# Mutations at a nanobody interface with an AMED_5909 family protein

The target was an AMED_5909 family protein from Allokutzneria, represented by a sequence that may cover only one domain. The site addressed by the binder, a nanobody (VHH), was largely helical and combined a tryptophan and a methionine with polar and charged side chains.

Target sequence: MRVTTWSQAMGVRTLRDAHEAVRQLRPAPDAPLRDWRDFHERSAAVYTQVADVDRGHHHEALYWVNRDTERAHDFAQLIDRAIRGPR

Starting nanobody: QVQLAESGGGLVQPGGSLRLSCSASGGFSGINIVGWYRQAPGKQRELVASIDRGESGDTNYADSVKGRFTISRDNVEKRVYLEMNNLKPEDTAVYYCNAVGPRASYWGQGTQVTVSS

Residues are numbered sequentially along each chain, not by an antibody scheme. All structures and all gains or losses in binding were computed predictions, and none was checked by experiment.

## G to T at position 101

In the starting design, the first running best, G101 in the binder's CDR3 lightly touched target A45 and T48. The threonine variant underperformed in silico. It could not be placed reliably on the target, perhaps because the loop needed the small size or backbone freedom of glycine.

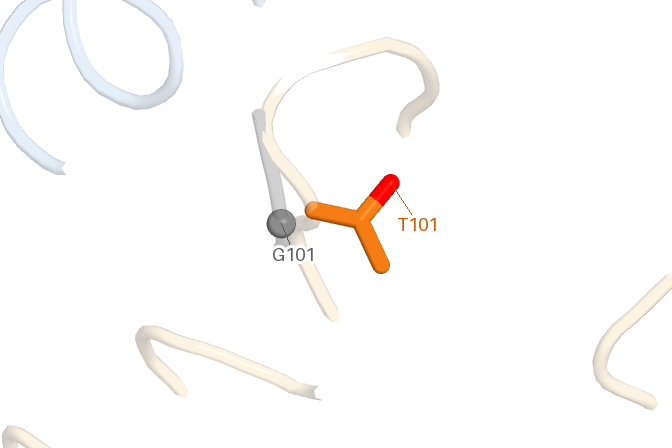
G to T at binder position 101, with the old residue gray and the new one orange; target residues, blue in the close-ups, are here too distant to be drawn. The close-ups each come from a single predicted structure, whose polar contacts are dashed; the text goes by what most predictions agree on, which may be fewer bonds.

## D to Q at position 52

Binder D52, in CDR2, formed a salt bridge with target R42 and a hydrogen bond from its backbone to target S7. With glutamine there, the nanobody was predicted to bind worse than the running best. Its docking was uncertain, but a neutral amide cannot form a salt bridge, which may account for the loss.

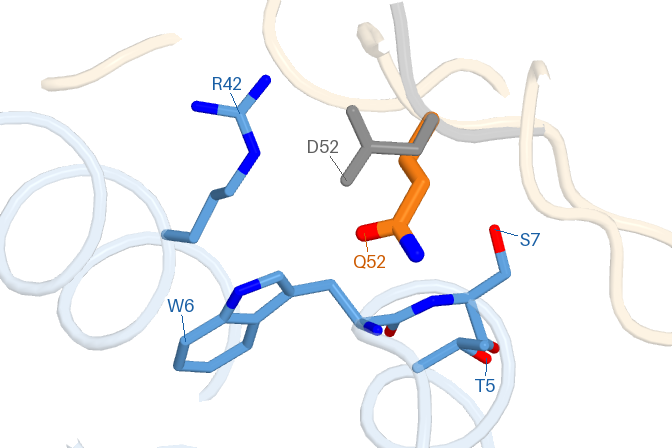
D to Q at binder position 52, laid onto the earlier design's pose, with target T5, W6, S7 and R42.

## G to D at position 54

Aspartate replaced binder G54, a CDR2 residue that only grazed target R42. The mutation was predicted to be deleterious, and no dependable complex emerged. Placing an acid near the arginine was apparently not enough to create a useful charge pair.

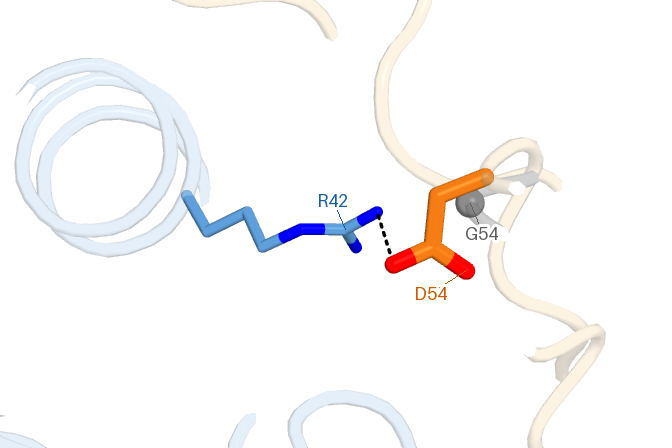
G to D at binder position 54, with target R42.

## A to T at position 104

A104, in the binder's CDR3, made marginal contact with target T48. Changing it to threonine gave a variant that underperformed the running best in silico. Its contacts were unresolved; the branched side chain may have fitted the loop less easily than a methyl group.

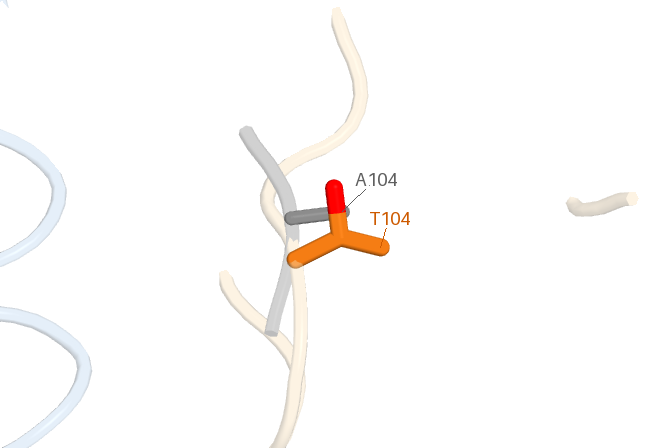
A to T at binder position 104, with no target residue near enough to be drawn.

## G to T at position 54

Binder G54, at the fringe of target R42, was next changed to threonine. This variant was predicted to bind worse and lacked a well-defined placement. Since threonine is uncharged, its shape or backbone preferences may have been the difficulty.

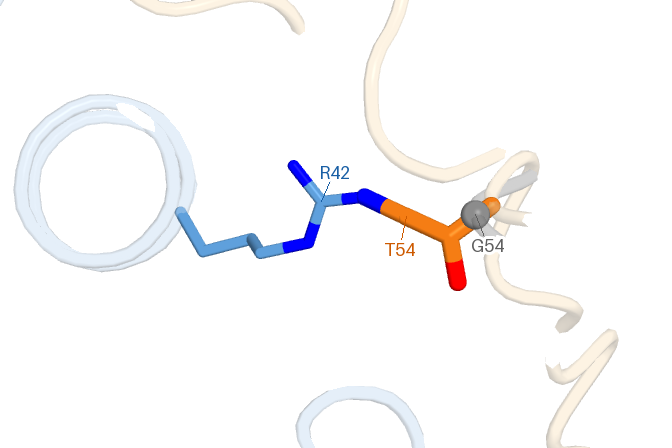
G to T at binder position 54, with target R42.

## D to Y at position 52

Tyrosine took the place of binder D52, the partner of target R42 and S7. The variant underperformed the running best in silico. No trustworthy contacts could be assigned, although loss of the charge and the bulk of an aromatic ring were both plausible causes.

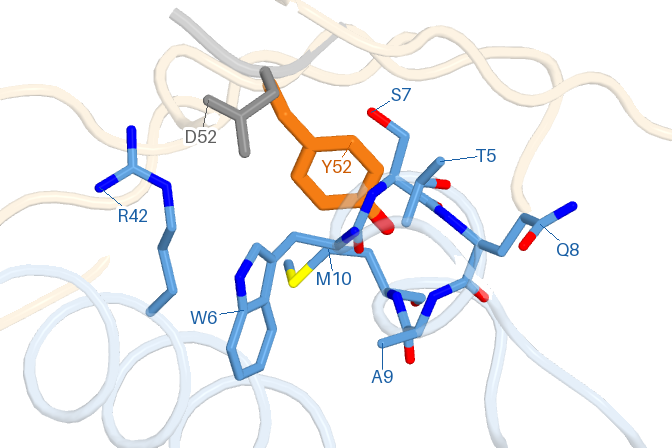
D to Y at binder position 52, laid onto the earlier design's pose, with target T5 through M10 and R42.

## D to E at position 52

Glutamate kept the charge with which binder D52 paired with target R42, while adding a methylene group. The mutation was predicted to be deleterious, and the binding geometry was uncertain. Charge alone therefore seemed insufficient, and the shorter reach of aspartate probably mattered too.

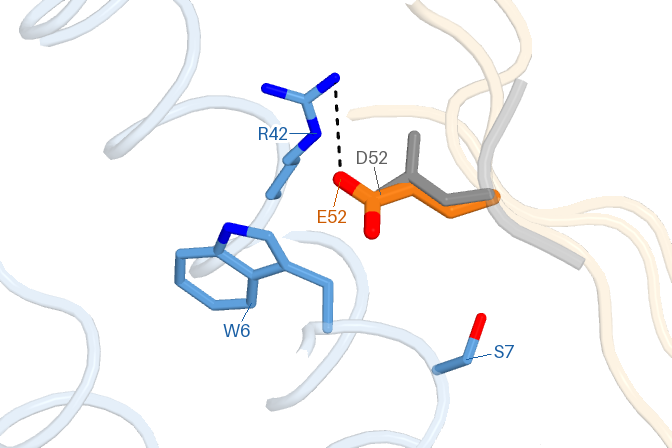
D to E at binder position 52, with target W6, S7 and R42.

## G to D at position 54 and P to W at position 102

This variant changed both binder G54, which skimmed target R42, and P102 in CDR3, which rested against target E41 and hydrogen-bonded through its backbone to target T69. It was predicted to bind worse than the running best and gave no reliable complex. Aspartate at position 54 had already been unfavorable alone, so the effect of tryptophan remained unclear.

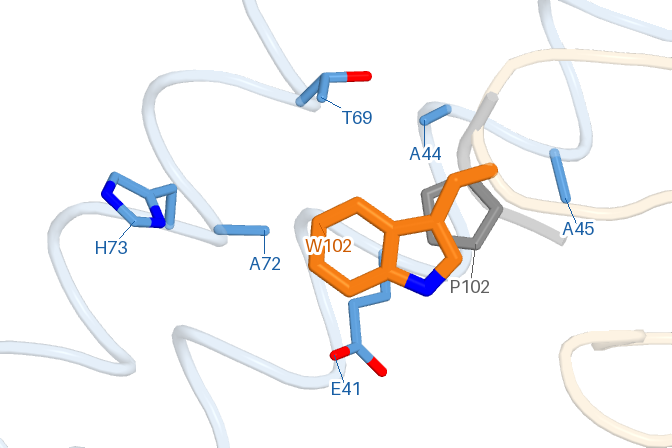
P to W at binder position 102, with target E41, A44, A45, T69, A72 and H73.

## N to T at position 32

Binder N32, in CDR1, hydrogen-bonded to target E41 and lay against target R42. Its mutation to threonine was predicted to be roughly neutral, and the starting design remained the running best. Another small polar residue may have been tolerable here, but the placement was too uncertain to show whether those contacts survived.

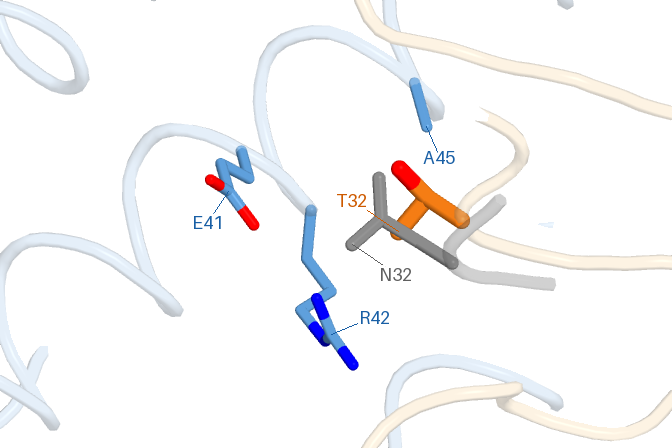
N to T at binder position 32, with target E41, R42 and A45.

## G to N at position 54

Asparagine was substituted for binder G54, with its faint contact to target R42. The variant outperformed the starting design in silico and became the running best, so N54 was carried forward. The new residue still only brushed R42, and the contacts did not explain the gain. One possibility is that asparagine suited the loop: it adopts glycine-like backbone conformations more readily than threonine and lacks the charge of aspartate.

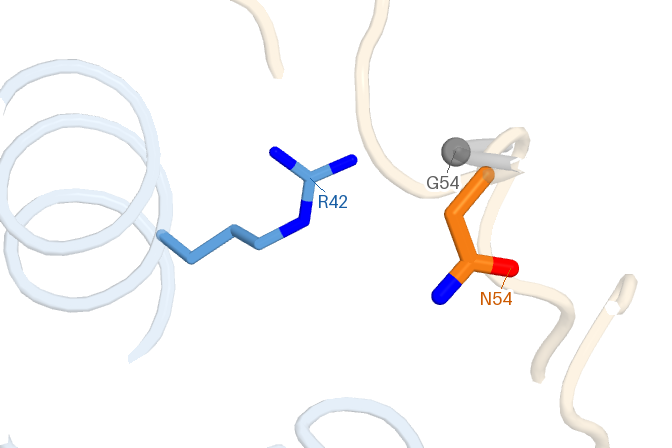
G to N at binder position 54, with target R42.

## D to K at position 58

Binder D58, in CDR2, sat against target T5, and its backbone hydrogen-bonded to target S7. Reversing its charge with lysine was predicted to be strongly deleterious relative to the new running best. No clear docking was obtained. A long, positive side chain may have been unsuitable in a loop that also faced target R42.

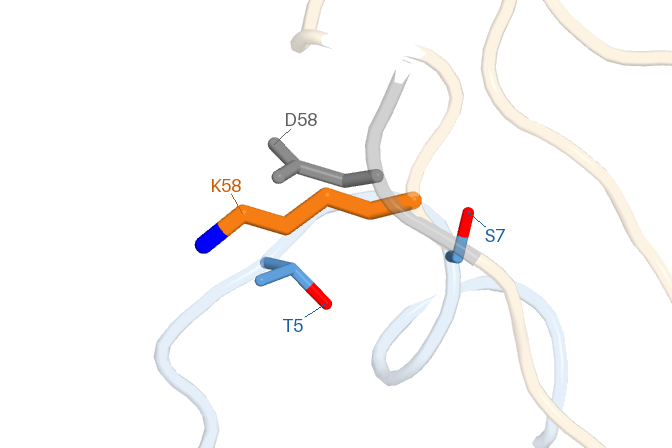
D to K at binder position 58, with target T5 and S7.

## P to N at position 102

In the running best, binder P102 leaned on target E41. The asparagine variant was predicted to bind far worse, and its contacts could not be established. Proline restricts the backbone and offers a small nonpolar surface, so either property may have been missed in CDR3.

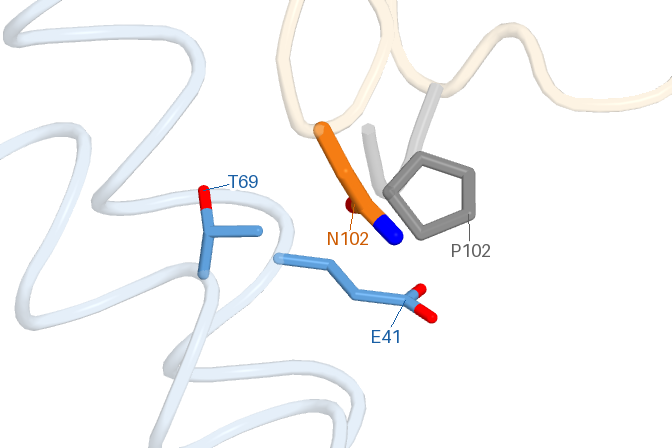
P to N at binder position 102, with target E41 and T69.

## I to T at position 33

Binder I33, in CDR1, made hydrophobic contact with target W6 and M10. With threonine in its place, the variant underperformed in silico by a wide margin. Although no reliable structure resulted, a smaller side chain bearing a hydroxyl would probably have covered this nonpolar patch poorly.

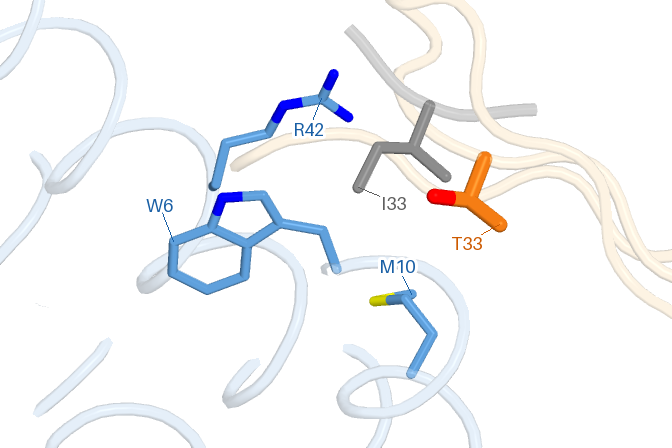
I to T at binder position 33, with target W6, M10 and R42.

## S to D at position 50 and P to L at position 102

Binder S50, in CDR2, hydrogen-bonded to the backbone of target S7, while binder P102 contacted target E41. Mutating them to aspartate and leucine was predicted to be highly deleterious and left the complex ill-defined. A charge close to the target backbone, the loss of proline, or both could have been responsible.

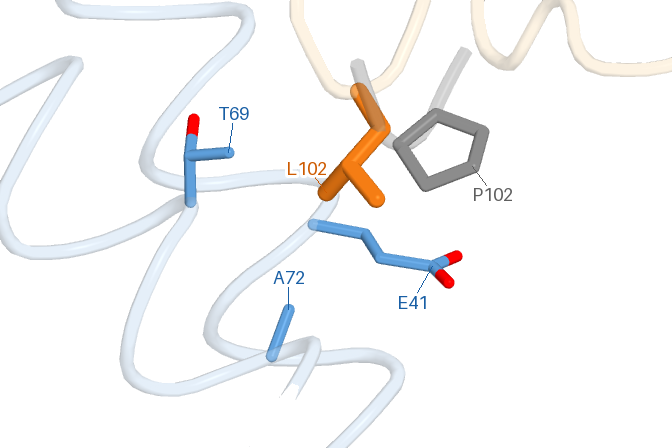
P to L at binder position 102, with target E41, T69 and A72.

## D to A at position 52

Alanine removed the carboxylate of binder D52, whose side chain paired with target R42 and whose backbone bonded to target S7. The variant was predicted to bind much worse than the running best and had no convincing placement. Together with glutamine, tyrosine and glutamate, it suggested a need for a short acidic side chain.

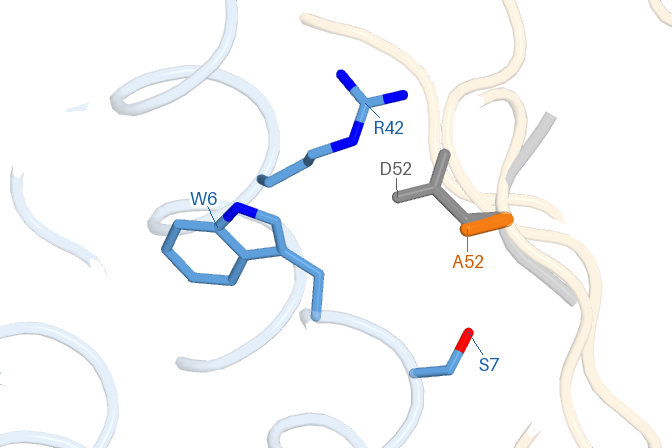
D to A at binder position 52, laid onto the earlier design's pose, with target W6, S7 and R42.

## I to L at position 33 and V to P at position 100

Two nonpolar binder residues changed together: I33, which lay against target W6 and M10, and V100 in CDR3, which contacted target A45. The variant greatly outperformed the running best in silico and replaced it, adding L33 and P100 to N54.

L33 retained the contacts with W6 and M10, while P100 reached both M10 and A45. Elsewhere, binder S50 gained contact with target M10, and binder P102 lost its contact with target E41. The backbone of binder T59 now hydrogen-bonded to target S7, whereas those of binder D52 and D58 no longer did. A closer fit around the methionine was a plausible explanation, but neither mutation was tested alone.

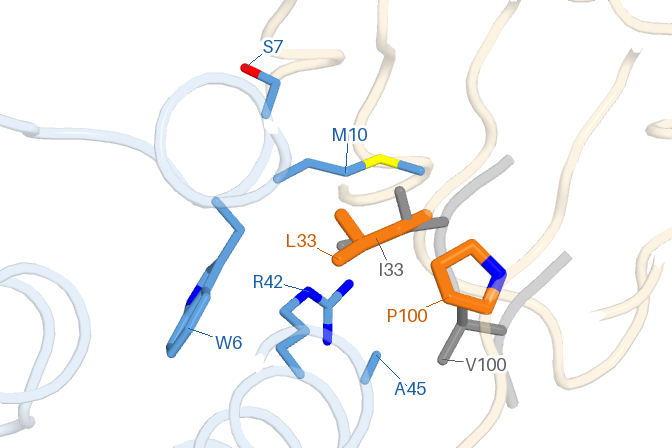
I to L at binder position 33 and V to P at position 100, with target W6, S7, M10, R42 and A45.

## D to E at position 58 and P to A at position 100

Glutamate replaced binder D58, which touched target T5, and alanine replaced binder P100, which touched target M10 and A45. The pair was predicted to be about neutral and was not kept.

E58 still met T5, while A100 kept A45 but lost M10. In addition, the binder's framework residue Y37 gained a hydrogen bond to the backbone of target M10, and binder S105 settled against target T48. Proline thus appeared dispensable at position 100 in this combination, although the new contacts or the glutamate may have offset a cost.

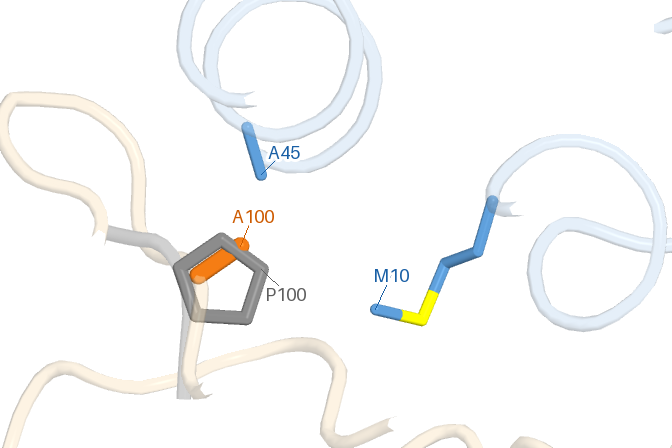
P to A at binder position 100, with target M10 and A45.

## S to N at position 105

Binder S105, in CDR3, scarcely reached target T48. With asparagine there, the variant was predicted to bind far better, and it became the running best.

N105 lay against T48 and D52 of the target and hydrogen-bonded to target Q49 and D52. Binder Y37 and N98 also gained hydrogen bonds to Q49. Asparagine extends farther than serine, and its amide can donate and accept hydrogen bonds through separate atoms. It probably completed a polar network along this helix that serine was too short to join.

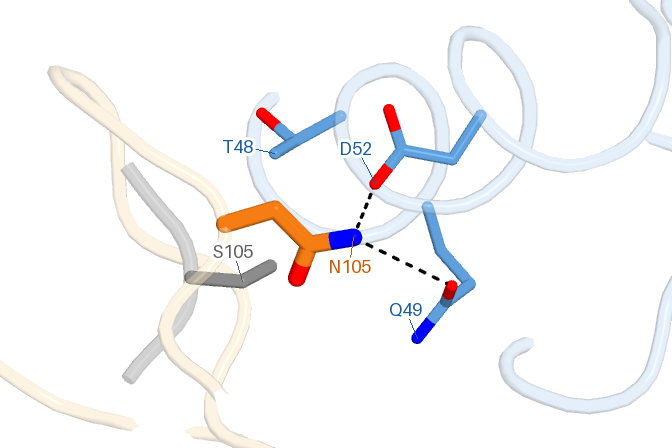
S to N at binder position 105, with target T48, Q49 and D52.

## L to R at position 33 and G to D at position 101

Charged residues replaced binder L33, which nestled against target W6, M10 and A45, and binder G101, whose backbone now hydrogen-bonded to target T48. The variant markedly underperformed the running best in silico and could not be docked with confidence. Arginine was probably ill-suited to the hydrophobic patch, and aspartate may have disturbed the close approach of the CDR3 backbone. Their effects could not be separated.

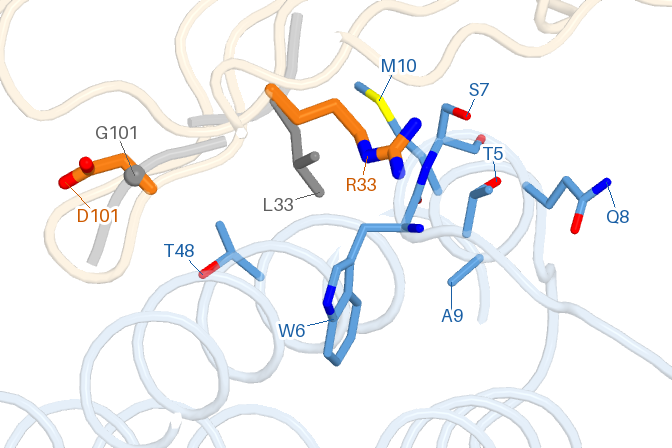
L to R at binder position 33 and G to D at position 101, laid onto the earlier design's pose, with target T5 through M10 and T48.

## The resulting design

The best design overall carried I to L at position 33, G to N at position 54, V to P at position 100 and S to N at position 105. It was predicted to bind far better than the starting nanobody, and its interface was modelled with confidence.

Final nanobody: QVQLAESGGGLVQPGGSLRLSCSASGGFSGINLVGWYRQAPGKQRELVASIDRNESGDTNYADSVKGRFTISRDNVEKRVYLEMNNLKPEDTAVYYCNAPGPRANYWGQGTQVTVSS

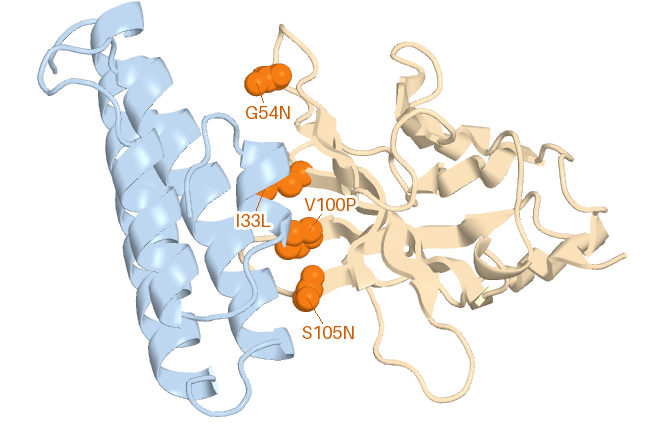
The whole final complex, with the target pale blue, the binder pale orange and the side chains that differ from the start as orange spheres.

## What the predictions favored against this target

The predictions favored nonpolar cover for target W6, M10 and A45. Leucine at binder position 33 and proline at position 100 supplied it together, with framework L47 also touching M10. Alanine at position 100 was tolerated alongside glutamate at position 58, whereas variants with a polar or charged residue at position 33 fared badly.

Around this patch, they favored polar side chains of suitable length. Binder position 52 called for aspartate opposite target R42, which binder N32 also engaged along with target E41. Asparagine at position 105, supported by binder Y37 and N98, served the helical face bearing target T48, Q49 and D52. Binder S50, D58, T59 and N60 lined target T5, S7 and Q8. Asparagine was also preferred at binder position 54, for reasons the contacts did not reveal.

The binder changes to avoid, on these predictions, were any tested replacement of D52, lysine at position 58, aspartate or threonine at position 54, and threonine at position 104. Every variant that replaced G101 or P102 also underperformed in silico, so this glycine and proline, which finally met target T48 and T69, appeared best left in place.